Mutating a nanobody against a sulfur carrier protein

The nanobody covered a largely hydrophobic strand surface on its target, along with neighboring loops and the glycine-tipped tail. That target was the molybdopterin synthase sulfur carrier subunit from Actinomycetota. Every structure and effect on binding described here came from computation, with none measured experimentally.

Target sequence: MSVKVRIFYPELRRLVDSPDEVRVSGATVGECLADLAERYPGAGKLLLDARGHLLPQVYVFVNMESMYKADLARAVTAKDELIIAVLASGG

Starting nanobody: QVQLVESGGGLVRTGGSLRLSCAASGSGLRPFSFKWYRQAPGLQREWIATIIGRDVVEYASSVEGRFTGSRENEETVYLYLNNLEPEDTAVYYCEVSDLDNYRTYWGQGTQVTVSS

Numbering runs sequentially along each chain, without an antibody scheme. Target residues are labeled as such, and all others belong to the nanobody. Each step mutated the parent, meaning the best design so far, and was compared with it.

The first step changed V to A at position 56 in CDR2 and L to E at position 99 in CDR3. V56 had rested on target Y59 and F61, and L99 on target R6, F8 and I83. Predicted affinity decreased, and no reliable binding arrangement emerged. Shrinking one hydrophobic side chain and charging another probably weakened the packing, though their shares could not be separated.

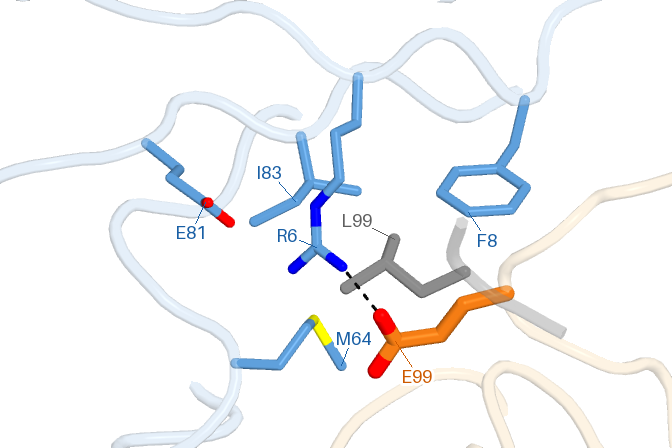
L to E at position 99 near target R6, F8 and I83, with the old side chain gray, the new one orange and target residues blue. Here and below, any dashes link polar atoms that lie close in one sampled model; the discussion ignores those that don't recur across predictions.

Step 2 changed F to L at position 32 in CDR1 and E to Y at position 58 in CDR2. F32 had lain against target F8, F61, M64, I83 and A85, while E58 had hydrogen-bonded to target Y59 and touched target L87. Predicted binding was essentially unchanged, so the parent stayed. Leucine lost target F61 and A85, while tyrosine hydrogen-bonded to the backbone of target A88 and G91, perhaps in compensation.

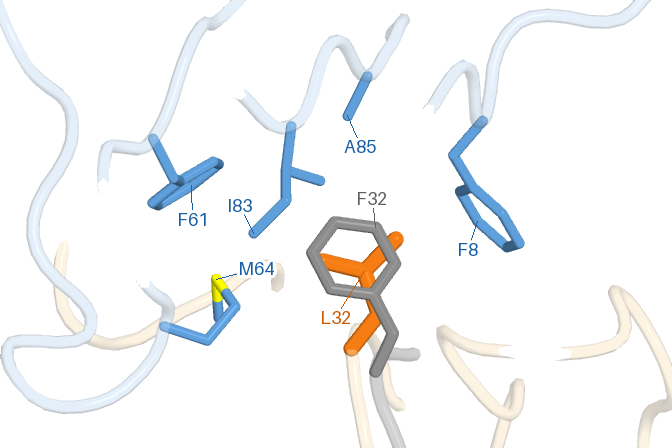
F to L at position 32, with target F8, F61, M64, I83 and A85.

Step 3 changed S to A at position 33, a CDR1 site without lasting target contact. The predicted effect was neutral, and the mutation was not kept. Alanine also stayed clear of the target, suggesting that the hydroxyl had contributed little.

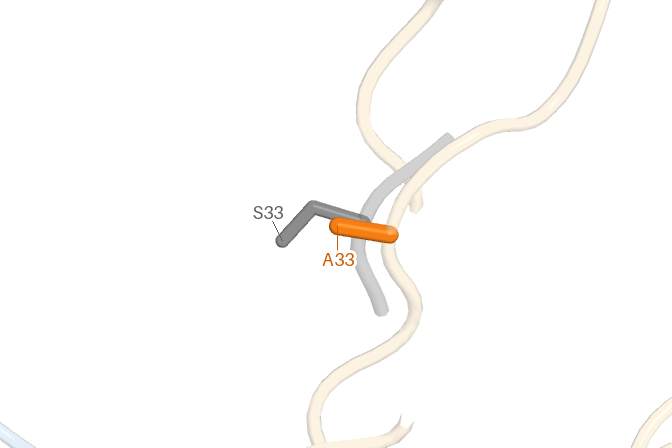
S to A at position 33, with no target residue close enough to draw.

Step 4 paired F to L at position 32, in the hydrophobic center, with Y to E at position 102 in CDR3. Y102 had hydrogen-bonded to the backbone of target I7 and leaned on target I7, F8, R13 and D20. Predicted affinity was lower, and the complex could not be modeled with confidence. Since L32 had been tolerated in another pairing, suspicion fell on the glutamate, which removed a ring and put negative charge near target D20.

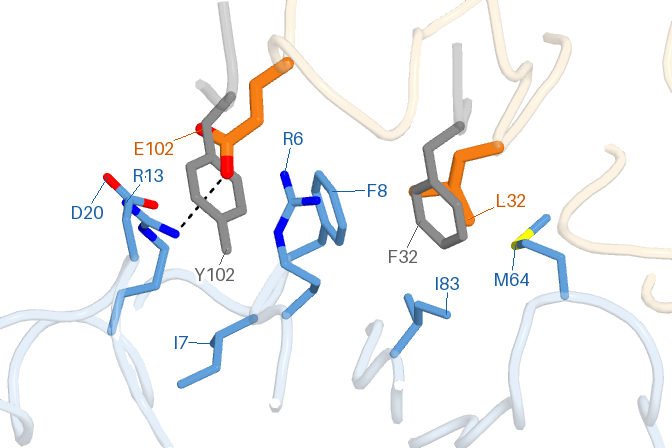
Y to E at position 102 and F to L at position 32, with target I7, F8, R13, D20, M64 and I83.

In step 5 the mutations were I to L at position 52 in CDR2, which had touched target F61, and L to I at position 99, which had covered target R6, F8 and I83. Predicted affinity held steady, leaving the parent in place. Both isomers kept those contacts and L52 added target L87, so these hydrophobic sites seemed to accept some reshaping.

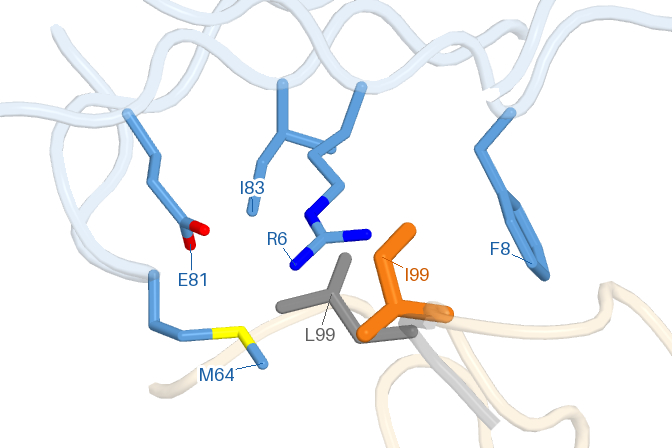
L to I at position 99, with target R6, F8 and I83.

Step 6 changed R to Q at position 30 in CDR1 and L to H at position 99. R30 had formed a salt bridge with target E81 while lying near the like charge of target R6, and L99 had sat on target R6, F8 and I83. Predicted affinity decreased sharply, with no dependable model of the complex. As in step 1, a polar residue at 99 may have suited the hydrophobic patch poorly, although glutamine could have shared the blame.

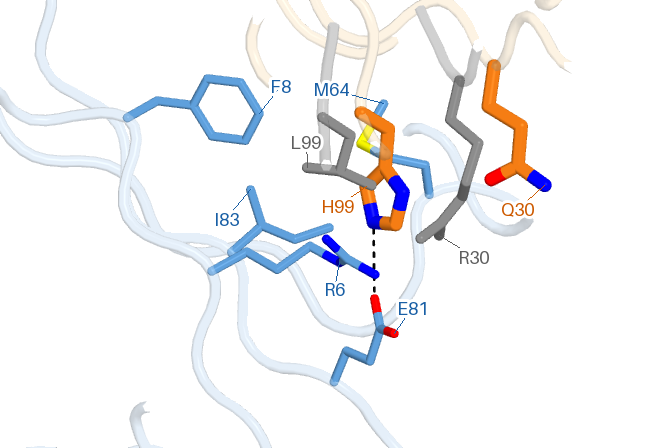
L to H at position 99 and R to Q at position 30, with target R6, F8, E81 and I83.

Step 7 changed R to E at position 30, between target R6 and E81, and V to I at position 56, over target Y59 and F61. Predicted binding was about the same, and neither was retained. E30 formed a salt bridge with target R6, while I56 kept both aromatic neighbors and reached target K69. With opposite target charges nearby, either sign at 30 could apparently find a partner.

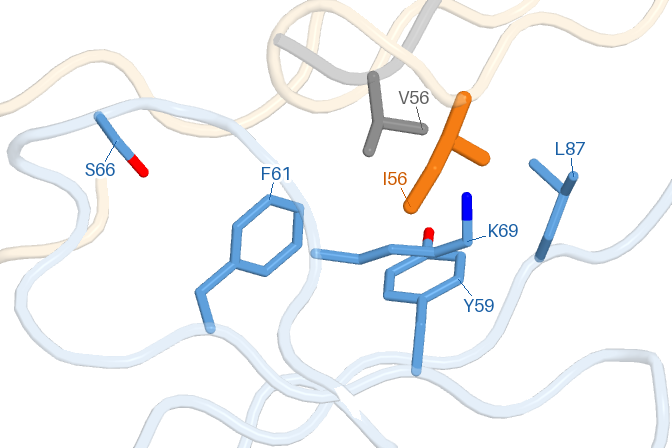
V to I at position 56, with target Y59, F61 and K69.

Step 8 changed K to T at position 35 in CDR1 and D to S at position 55 in CDR2. K35 had made no stable target contact, whereas D55 had hydrogen-bonded to target S66, including its backbone. The predicted effect was negative. Neither replacement engaged the target, making the lost hydrogen bonds a plausible cause, though a contribution from position 35 remained possible.

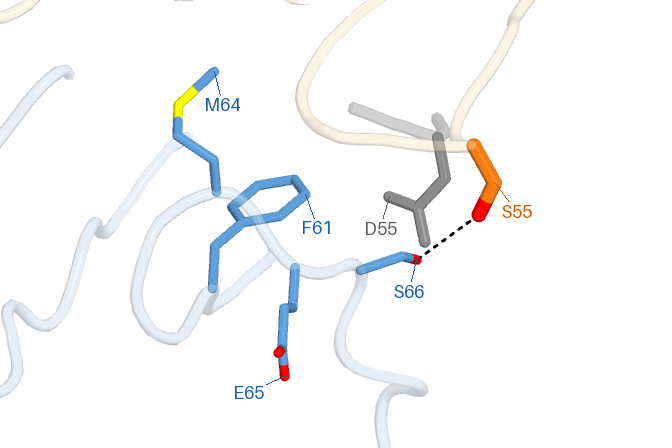
D to S at position 55, with target M64, E65 and S66.

Step 9 changed S to T at position 97 in CDR3, where serine had only grazed target F8. Predicted affinity increased, and this design became the parent. Threonine settled against the F8 ring, probably through its extra methyl group. Other contacts shifted too: T50 reached target L87, R54 moved its backbone hydrogen bond from target M64 to M67, and F32 lost target F61.

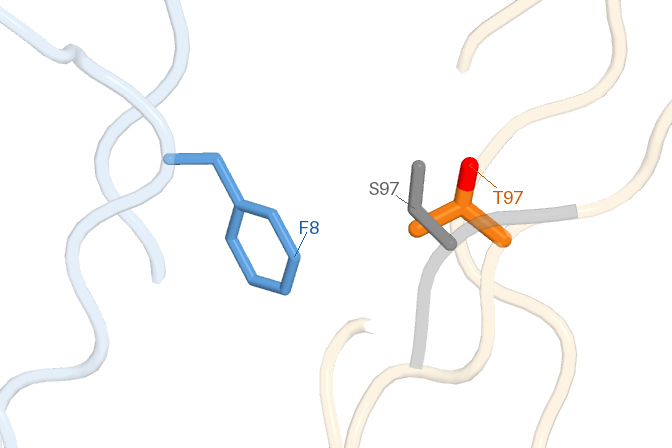
S to T at position 97, with target F8.

Step 10 changed only D to S at position 55. In this parent, D55 had lain against target Y68 and K69, forming both a salt bridge and a backbone hydrogen bond with the lysine. Predicted binding was greatly reduced. Serine merely brushed target M67 and Y68, and V56 also lost target K69. The carboxylate therefore appeared to anchor CDR2 to this loop in a way that a short, neutral side chain could not.

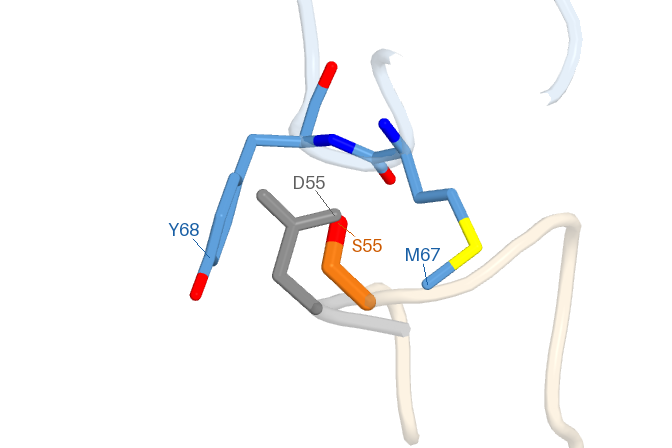
D to S at position 55, with target M67 and Y68 and the old binder overlaid on the new pose.

Step 11 combined I to L at position 52 with E to N at position 58. I52 had contacted target F61 and L87, while E58 had touched target L87 and hydrogen-bonded to the backbone of target S89. Predicted affinity was higher, and both mutations were carried forward. L52 kept the same partners, N58 only skimmed target L87 and A88, and F32 regained target F61. The center may have fitted more snugly, but neither mutation could be credited alone.

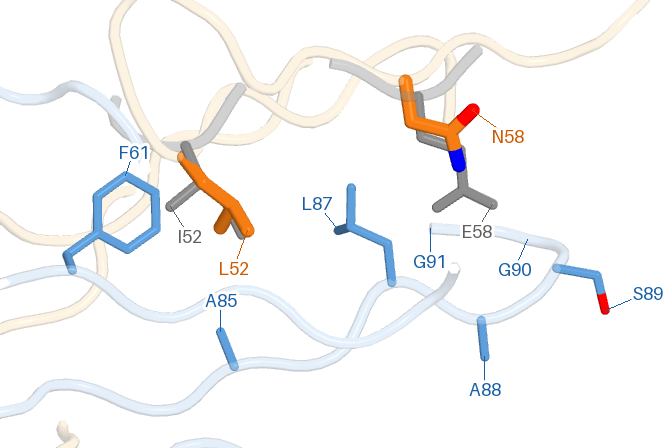
I to L at position 52 and E to N at position 58, with target F61, L87, A88 and S89.

Step 12, in CDR3, changed D to S at position 100 and T to S at position 104. D100 had formed a salt bridge with target R6, and T104 had lacked a regular partner. Predicted affinity hardly moved, so the parent remained. S100 made only glancing contact with target R6, which Y102 now leaned on. This salt bridge seemed dispensable.

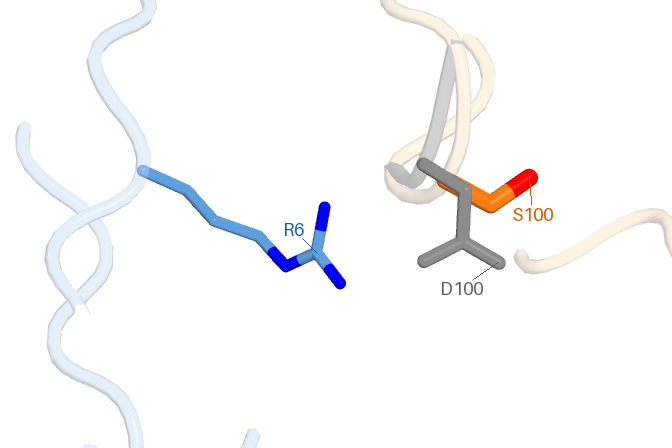
D to S at position 100, with target R6.

Step 13 changed F to M at position 32, where the ring had spanned target F8, F61, M64, I83 and A85. Predicted binding was reduced. Methionine kept all but target A85. Leucine had also missed that residue in step 2 without a net predicted cost, so the contacts gave no full explanation; a flexible chain may have filled the site less well than a ring.

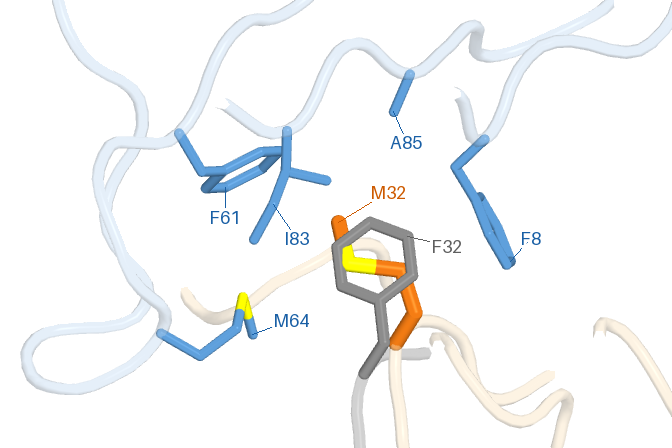
F to M at position 32, with target F8, F61, M64, I83 and A85.

Step 14 changed D to W at position 100, the salt-bridge partner of target R6. The predicted effect was strongly negative. Tryptophan lay across target R6 and E81, and R30 lost its salt bridge to the latter. Because serine had been tolerated, bulk intruding among these charges was a likelier cause than the missing carboxylate.

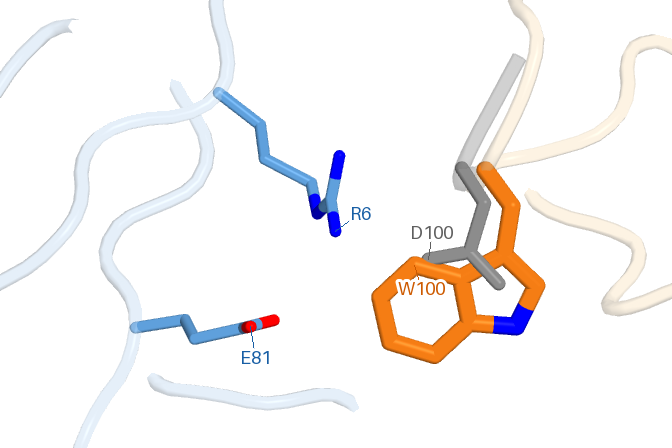
D to W at position 100, with target R6 and E81.

Step 15 changed T to I at position 50 in CDR2, beside target L87, and D to L at position 100, again opposite target R6. Predicted affinity was lower. I50 kept its neighbor, L100 scarcely reached target R6, and R54 slipped from target M67 and Y68 back to M64. A hydrophobic residue at 100 may again have been a poor match, though isoleucine's role was unresolved.

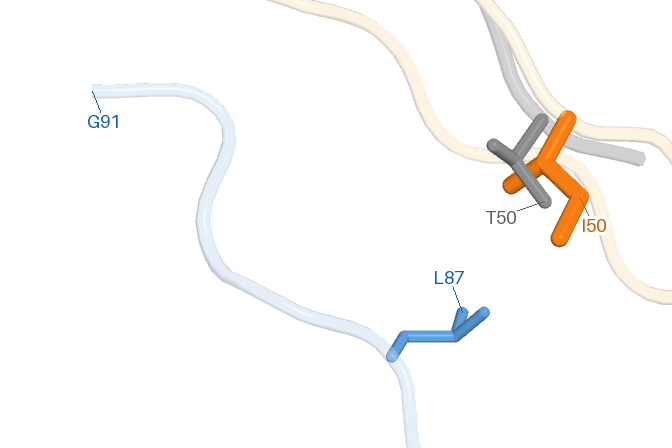
T to I at position 50, with target L87 and G91.

Step 16 changed D to Y at position 98, a CDR3 residue in faint contact with target F8. Predicted binding was unchanged overall, and the mutation was dropped. Tyrosine got no better hold, probably because it faced away from the interface. R54 shifted as in step 15, so that movement alone seemed harmless.

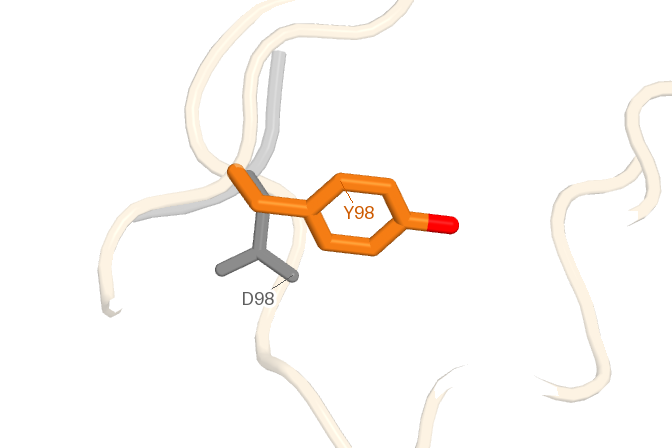
D to Y at position 98, with no target residue near enough to show.

Step 17 changed R to Q at position 30 and D to L at position 55. R30 had paired with target E81, and D55 had touched target Y68 while bonding to target K69. Predicted affinity decreased steeply. Q30 just grazed target M64, and L55 kept target Y68 but lost the lysine. Two salt bridges vanished together, and step 10 suggested that the loss at 55 could account for much of the drop.

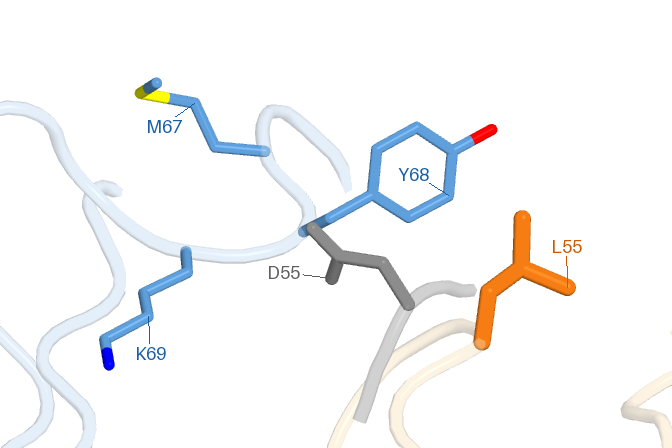
D to L at position 55, with target M67, Y68 and K69.

Step 18 changed S to A at position 33 and V to T at position 57 in CDR2, neither of which had held a consistent target contact. Predicted binding was improved, giving a new parent. A33 remained apart from the target, T57 lightly touched target L87, and Y102 gained a hydrogen bond to target R13. The neutral step 3 pointed toward threonine, but that test had used an earlier parent, and these small contact changes left the reason unclear.

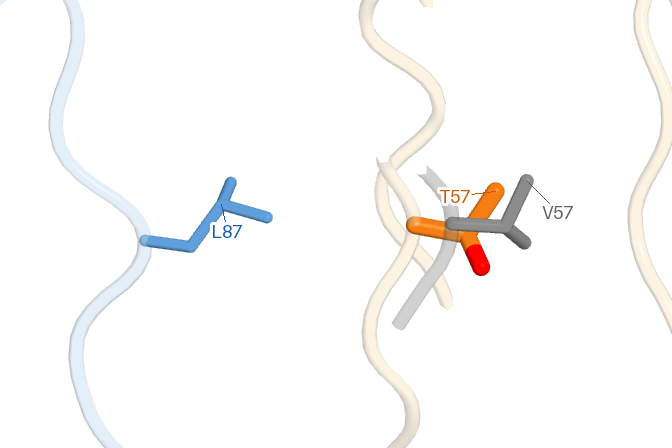
V to T at position 57, with target L87.

Step 19 changed D to W at position 55, which had engaged target Y68 and K69, and T to M at position 57, which had brushed target L87. Predicted affinity was much lower. The nanobody shifted on the target, W55 rested on target M67, M57 found no lasting partner, and R54 lost target M67 and Y68. Removing the aspartate anchor probably contributed, as in the other mutations at 55.

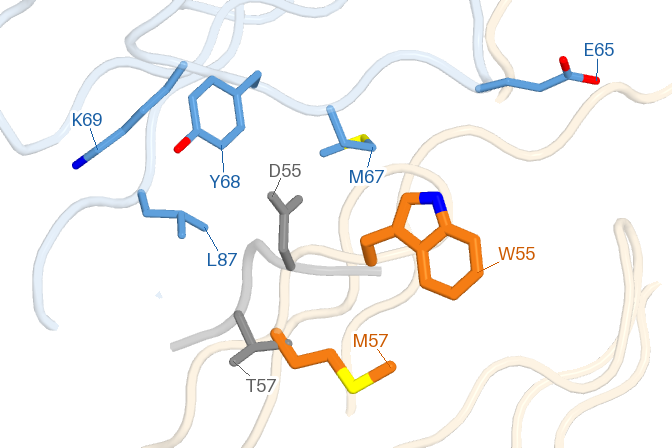
D to W at position 55 and T to M at position 57, with target M67, Y68, K69 and L87.

The best design was the one from step 18, carrying A33, L52, T57, N58 and T97. Its predicted affinity was far higher than that of the starting nanobody, and its interface was modeled with confidence.

Final nanobody: QVQLVESGGGLVRTGGSLRLSCAASGSGLRPFAFKWYRQAPGLQREWIATILGRDVTNYASSVEGRFTGSRENEETVYLYLNNLEPEDTAVYYCEVTDLDNYRTYWGQGTQVTVSS

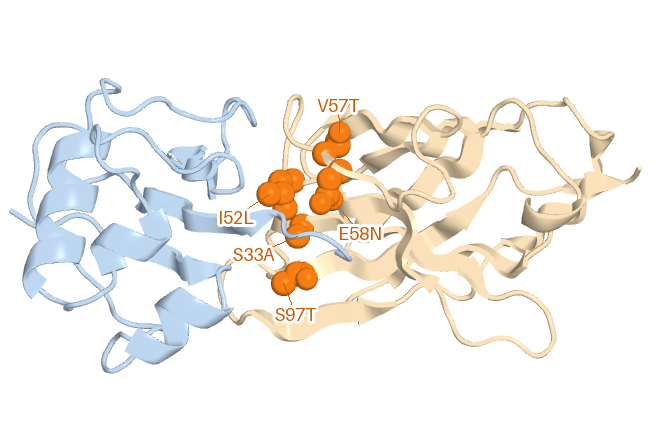
The whole final complex, with the target pale blue, the binder pale orange and side chains differing from the start as orange spheres.

The predictions favored a hydrophobic center over target F8, F61, I83 and L87: phenylalanine at 32, branched aliphatic residues at 52, 56 and 99, and threonine at 97. Around it, they favored aspartate at 55 facing target K69 and tyrosine at 102 beside target I7 and R13. N58 and T57 suited the edge near target L87, although each arrived with another mutation. Position 30 accepted either charge, and position 100 a small polar or acidic residue.

The predictions weighed most consistently against replacing D55, and also against methionine at 32 and large hydrophobic residues at 100. On evidence from paired mutations only, they discouraged polar residues at 99, alanine at 56, glutamine at 30 and glutamate at 102.